Recognition of a SpoVT-AbrB domain-containing protein by a minibinder

Target, a SpoVT-AbrB domain-containing protein from a marine sediment metagenome: MSSNLLIGTKVRPINQADAEKMAAGSMRGIRKLGYGFPVRKVREDCRKKEVTLPSYVAREMNVTAGNHVVWCQTDIAGMLTIAEVLAVFELGVDGLRILGRQIAYCKVRKSSGSHEISIPKDAQAELGEPTGESIIFGLTHYPGVVTVTVIKRPCANKGESNGAR

Starting binder, 65 residues: EEDEDEAIAALLSIAYRVSKYLEKRKGSEGFEKEFEELEEANKDNPEVQSLLERARKIFERIRSR

Modelled complex:
């Protein structure tokens, strides 16, 4: 019953280092991404929240403008997955387990050479209602399935970058 | 936009079941009928028709494995 997706627990943003560790630890066979995970700020435009889909993430998802993206709930609080809708046909049982349960979808748009997606309301709720925070993207070992997690935005005391948390 | 929402939801329902059932080598006859119904319901929407055409090609590729 989808009306109980709000279980009374809000997911709070985490710092980027913790988000990267969580993404790396939960994705077997992570494809090589180079250093770091792509991070993009959530923007508000009128009544919707948007995020740029980094070009290499869009390439890994095999999406272009006009394609649709499904947002799915995983068994990890605060981590969603996204995939191009047609890619779901080819995931198989194991890939569906990694993708998770669909909760929403959106259409990919292109603006000034960048791909943009809106964060659907149900996905915003599962991500803790981000306002001004950033999204970190992670790949899975299933091509086309990408993780999405909200991280804390930099603030005035963001000068530290070591492991002393 | 809202017309596409119903089509996308129906297509996702098909995609999940195809991904689950054809891997188990279940029959595919019911899916063809679902594609036909979805195409008829959206016959006046060229963007949905293009999407469904792409989906059919993927389905046929999976079925022929």

The site combines a largely hydrophobic helical region of the target, including V85, L86, V88, F89 and L96, with strand residues such as H68, V70, Q102 and Y105. Target E90 and K107 supply charges. The binder meets this surface with helices 1 and 3, and with F35 from helix 2. All structures and binding changes described here come from computation, with nothing measured.

Each mutant is compared with the parent sequence, the best design up to that point. Mutated positions belong to the binder, and the residues they touch belong to the target.

1. The mutant carries S19L and K24M. S19 hydrogen bonds to the backbone of V88, L91 and G92 and lies against F89 and L96, while K24 only grazes V93. The predicted hold on the target is looser, and the parent sequence stays. The model cannot place this mutant reliably. Leucine has no side-chain donor for those backbone groups, which may explain the loss.

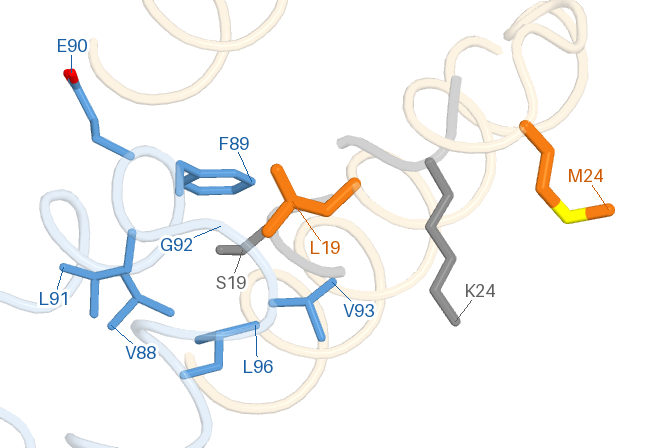
S19L and K24M near target V88, F89, G92 and V93, with old side chains in gray, new ones in orange and target residues in blue. In every panel, a dashed line is a polar contact in that particular model; a bond that most other predictions lack is treated as absent in the text.

2. D5L, L12Y and I62V come together. D5 touches Y105 and hydrogen bonds to its backbone, L12 contacts V70, V85, Q102 and Y105, and I62 meets F89 and E90. The effect on predicted binding is strongly favorable, and the mutant becomes the parent sequence. L5 rests on Y105, V62 keeps its partners, and Y12 trades V85 for V88. Binder F59 gains F89, although binder Y16 loses V88, G100 and Q102. A ring with a polar tip plausibly suits the mixed surface around position 12, but no mutation can be credited alone.

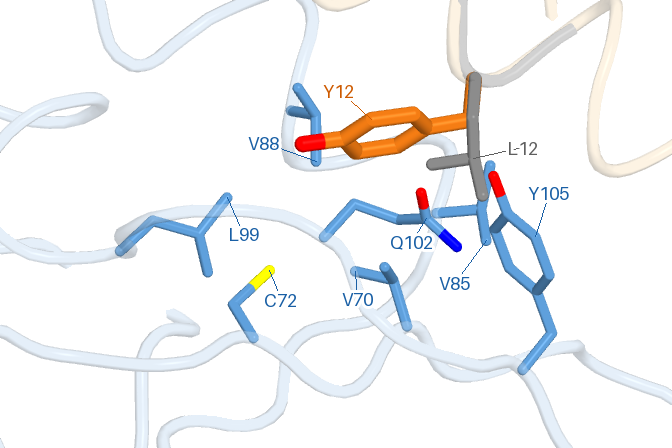
L12Y among target V70, V85, V88, Q102 and Y105.

3. Y12F and Y16V alter two tyrosines, the first contacting V70, V88, Q102 and Y105, the second L96. The change greatly hurts modelled binding. F12 keeps its partners and adds L99, and V16 still reaches L96, so the contacts do not explain the result. The missing hydroxyls or the smaller residue 16 may matter.

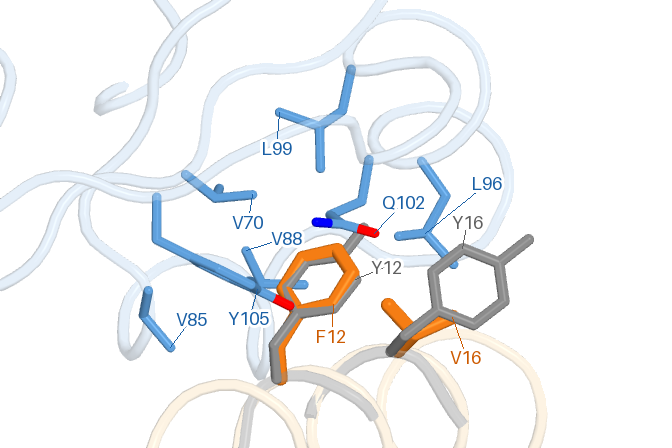
Y12F and Y16V beside target V70, V88, L96, Q102 and Y105.

4. In L11Q with K20L, the original leucine packs against L86 and F89, and the lysine brushes V93 and L96. The computed hold is much looser. No dependable binding arrangement emerges. Placing a polar amide against hydrophobic side chains is a possible cost.

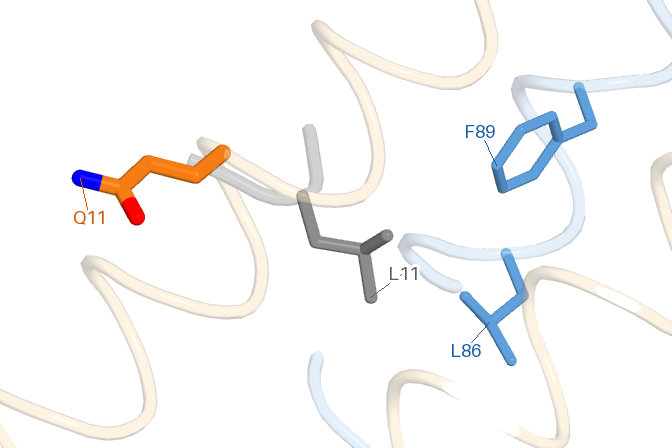
L11Q near target L86 and F89, with the mutant overlaid on the parent's pose.

5. S19N is paired with E23H. S19 bonds to the backbone of V88, L91 and G92, whereas E23 now scarcely reaches V93. The predicted effect is favorable, and both mutations enter the parent sequence. N19 hydrogen bonds to the backbone of V88 and G92 and packs against G92 and L96, while H23 makes no lasting contact. Asparagine probably suits this spot because it adds some bulk while remaining a donor, although E23H may contribute.

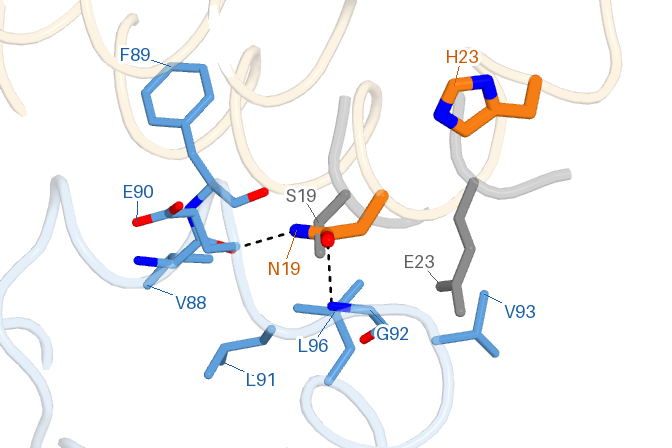
S19N and E23H near target V88, G92, V93 and L96.

6. L5A and A15E replace a leucine that grazes Y105 and an alanine set against V88 and F89. The change is expected to hurt binding severely. The mutant's position on the target is uncertain. A carboxylate at position 15 would probably lose its water without finding a compensating charge.

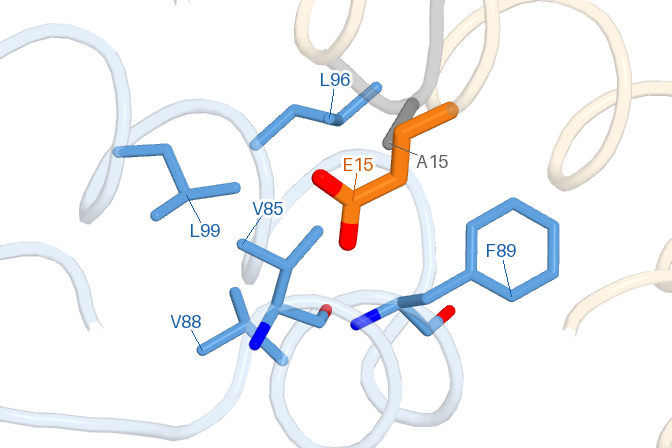
A15E facing target V85, V88 and F89.

7. A9G and K20M affect residues resting on Y105 and L96, respectively. The modelled grip is far looser. Both replacements make only glancing contact, and binder F35 and A55 lose F89. Glycine removes a packing methyl group and may also destabilize helix 1.

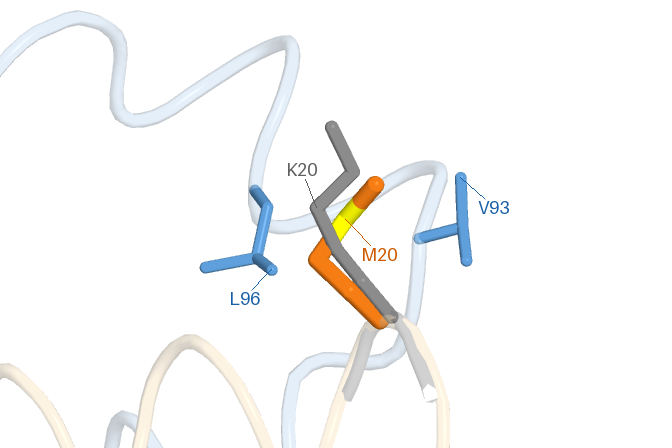
K20M beside target V93 and L96.

8. The mutations are F35I, at a residue touching F89, and I58L, at one touching L86, F89 and E90. The effect on computed binding is detrimental. L58 keeps the same partners, but I35 has no stable target contact. Isoleucine at 35 may be too short to help enclose F89.

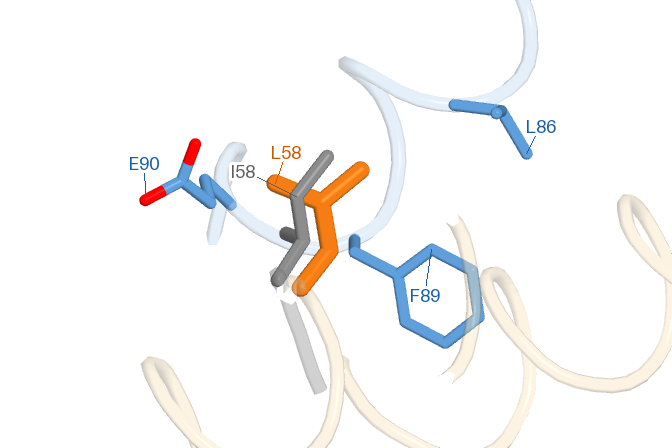
I58L against target L86, F89 and E90.

9. L11Y and F59Y introduce tyrosines where L11 now skims L86 and F89 and where F59 contacts F89. The change sharply hurts predicted binding. The model finds no convincing fit. Extra bulk at 11 or a hydroxyl at 59 could disturb the packing around target F89.

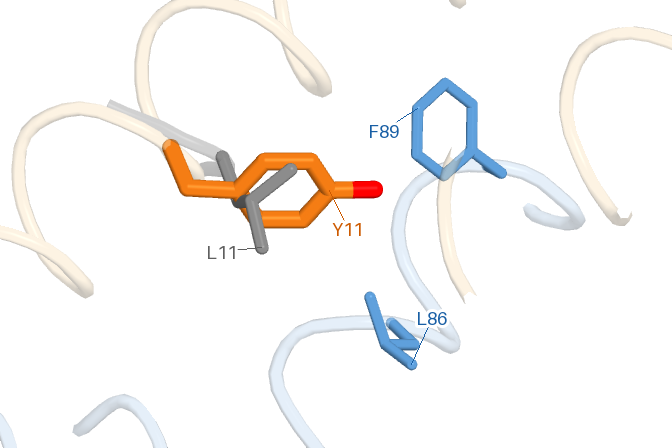
L11Y near target L86 and F89.

10. F35Y and F59A modify two rings that both contact F89. The expected hold is much looser. A59 still touches F89, but Y35 and binder I14 no longer do, and binder N19 shifts its hydrogen bond from G92 to the F89 backbone. Shrinking one ring and making the other polar probably reshapes the hydrophobic cradle around F89.

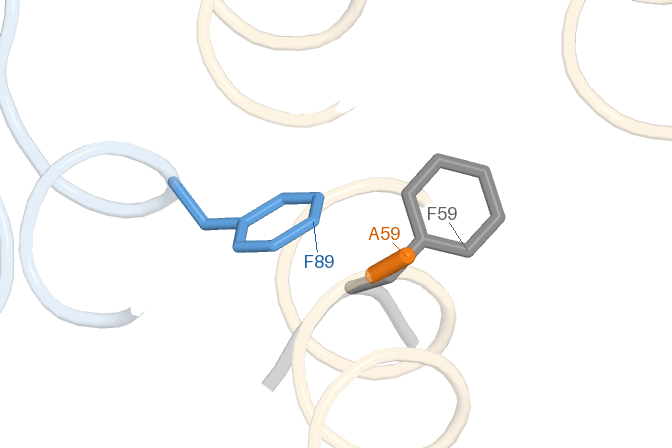
F59A next to target F89.

11. I8V accompanies L51F. I8 contacts H68, V85 and Y105, and L51 contacts L86. The modelled effect is detrimental. V8 retains its partners and F51 adds H68, while binder I14, F35 and A55 lose F89 and binder L11 regains it. The larger residue 51 may shift the helices, giving up more packing than it adds.

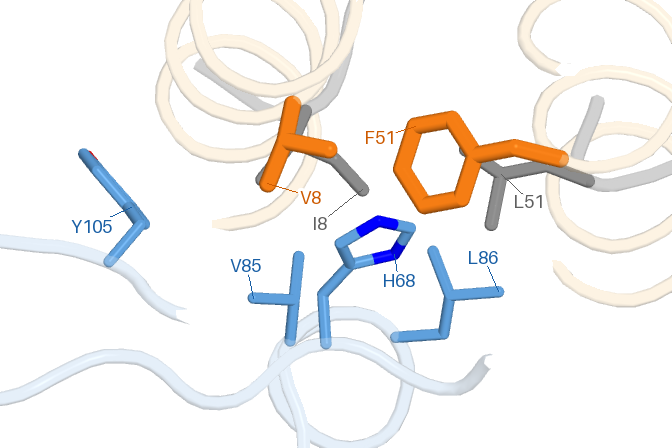
I8V and L51F with target H68, V85, L86 and Y105.

12. E4R and E47D alter two glutamates that form salt bridges with K107, with E4 also hydrogen bonding to H68. The change is predicted to hurt binding greatly. R4 still touches H68 but brings positive charge close to K107, and the shorter D47 has no steady partner. Replacing attraction with repulsion is the likely cause.

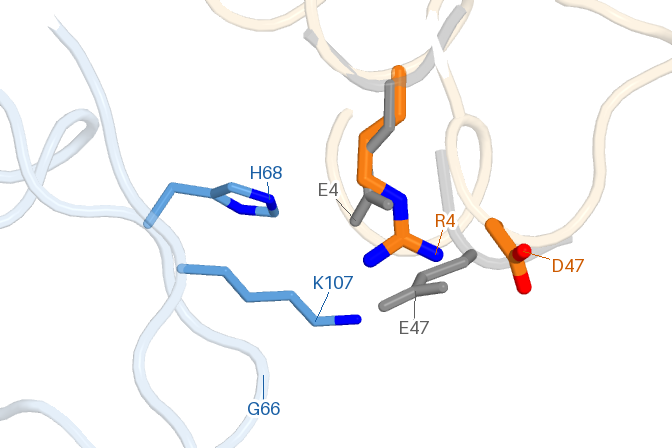
E4R and E47D near target H68 and K107.

13. This mutant combines A15I, R54K and F59L. A15 sits against V88 and F89, R54 touches L86 and forms a salt bridge with E84, and F59 meets F89. The computed hold is far looser. I15 adds V85 and L86 and L59 keeps F89, but K54 loses the salt bridge, and binder I14 and F35 lose F89. Isoleucine may wedge apart a closely fitted surface, and the lost charge pair may add to the cost.

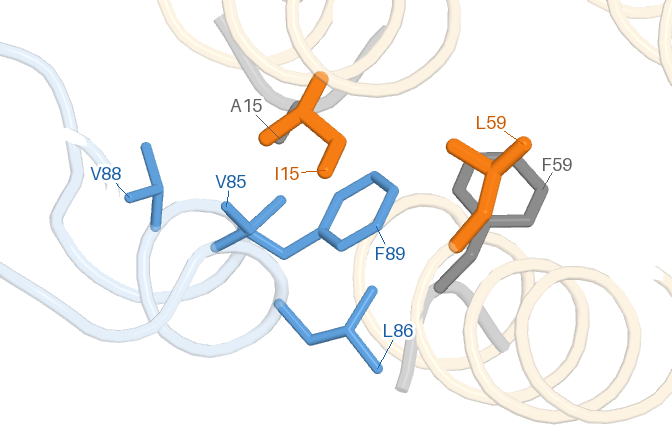
A15I and F59L among target V85, L86, V88 and F89.

14. Y12K and R65F replace the ring lying against V70, V88, Q102 and Y105 and a terminal arginine that brushes E90. The predicted effect is strongly detrimental. No reliable complex is obtained. Lysine probably fills the ring's space poorly and puts a charge among nonpolar groups.

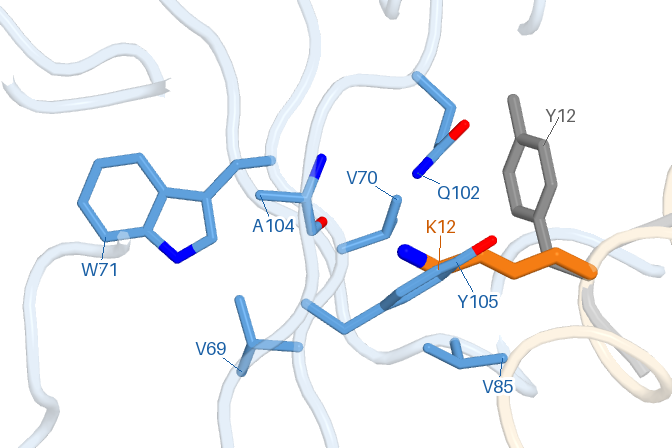
Y12K near target V70, Q102 and Y105, with the mutant superposed on the parent's pose.

15. I8A is made with A41R. I8 contacts H68, V85 and Y105, while A41, in helix 2, has no steady target partner. The change helps modelled binding, and the mutant becomes the parent sequence. A8 touches only H68 and R41 makes no lasting contact, but binder L5 gains C106 and binder L11 gains L86. Alanine may let helix 1 settle better than isoleucine or valine does, though an indirect effect of R41 remains possible.

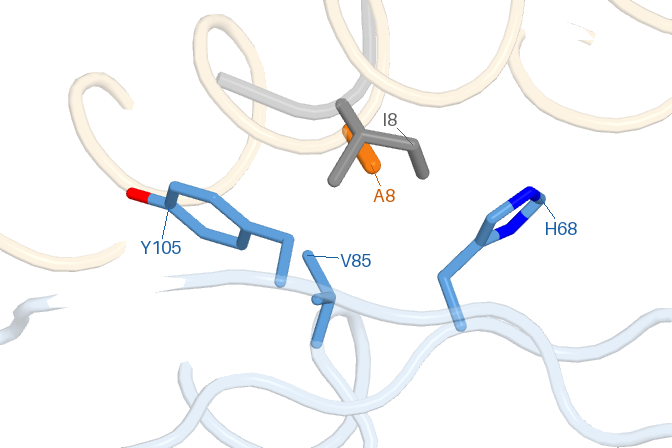
I8A beside target H68, V85 and Y105.

16. E4L and A9W replace the glutamate paired with H68 and K107 and the alanine against Y105. The expected hold is much looser. The binder's placement becomes doubtful. Leucine cannot form either polar interaction, and tryptophan may be too large for position 9.

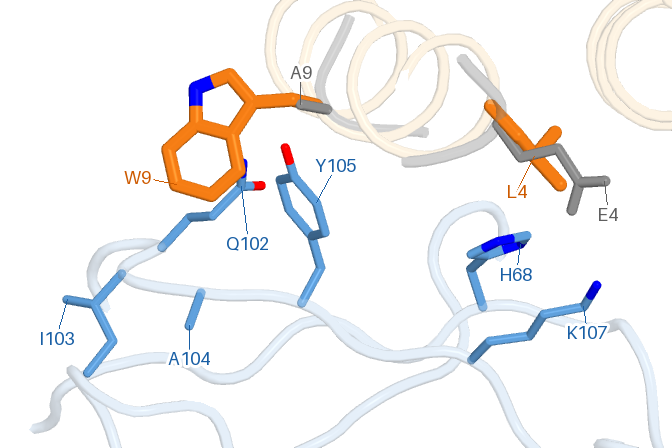
A9W and E4L near target H68, Y105 and K107.

17. N19Y joins R54L. N19 bonds to the backbone of V88 and G92, and R54 pairs with E84 and touches L86. The effect on predicted binding is heavily detrimental. The model settles on no trustworthy arrangement. Tyrosine probably cannot fit where serine and asparagine reach the backbone, and leucine at 54 cannot form a salt bridge.

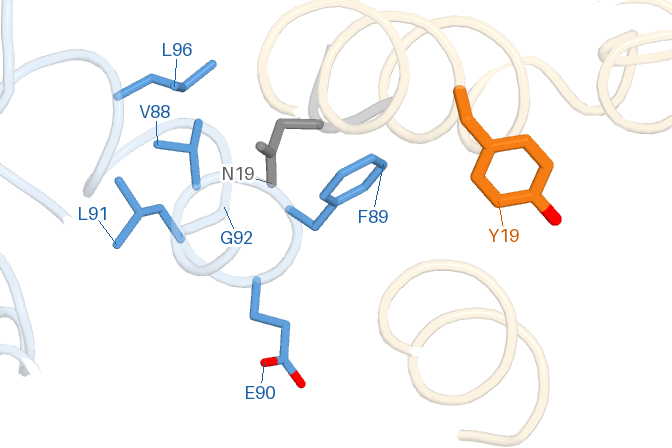
N19Y near target V88, G92 and L96, with the mutant laid over the parent's pose.

18. A8G and I58V shorten residues that touch, respectively, H68 and the patch of L86, F89 and E90. The change badly hurts computed binding. G8 loses steady contact, V58 loses E90, and binder E4 loses its hydrogen bond to H68. Glycine may remove useful packing and helix stability that alanine preserves.

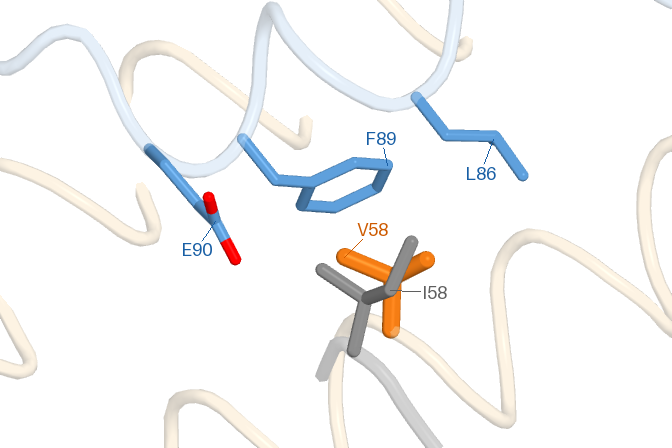
I58V against target L86, F89 and E90.

The best design is mutant 15, which carries D5L, I8A, L12Y, S19N, E23H, A41R and I62V. Its interface is modelled with confidence, and it is predicted to bind far better than the starting binder.

Final sequence: EEDELEAAAALYSIAYRVNKYLHKRKGSEGFEKEFEELEERNKDNPEVQSLLERARKIFERVRSR

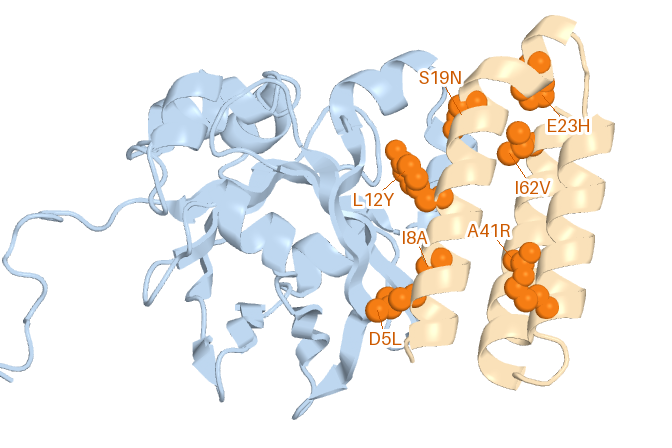
The final complex, with the target in pale blue, the binder in pale orange and side chains that differ from the start as orange spheres.

Because the mutations come in groups, preferences at single positions are inferences. The predictions favor a hydrophobic cradle around target F89, built from binder I14, A15, V18, F35, I58, F59 and V62, with binder L11 and L51 covering target L86. They favor tyrosine at binder position 12, against target V70, V88, Q102 and Y105, and a compact donor, preferably asparagine, at 19 for the backbone of target V88 and G92. Alanine is favored at binder positions 8, 9 and 15. Around the edges, binder E4 complements target H68 and K107, while binder R54 and R61 pair with target E84 and E90.

The predictions disfavor glycine at binder positions 8 and 9, bulky residues at 9, 15 and 19, and replacement of the phenylalanines at 35 and 59. They also argue against burying charge at 12 or 15, breaking the salt bridges at 4 and 54, and placing positive charge beside target K107.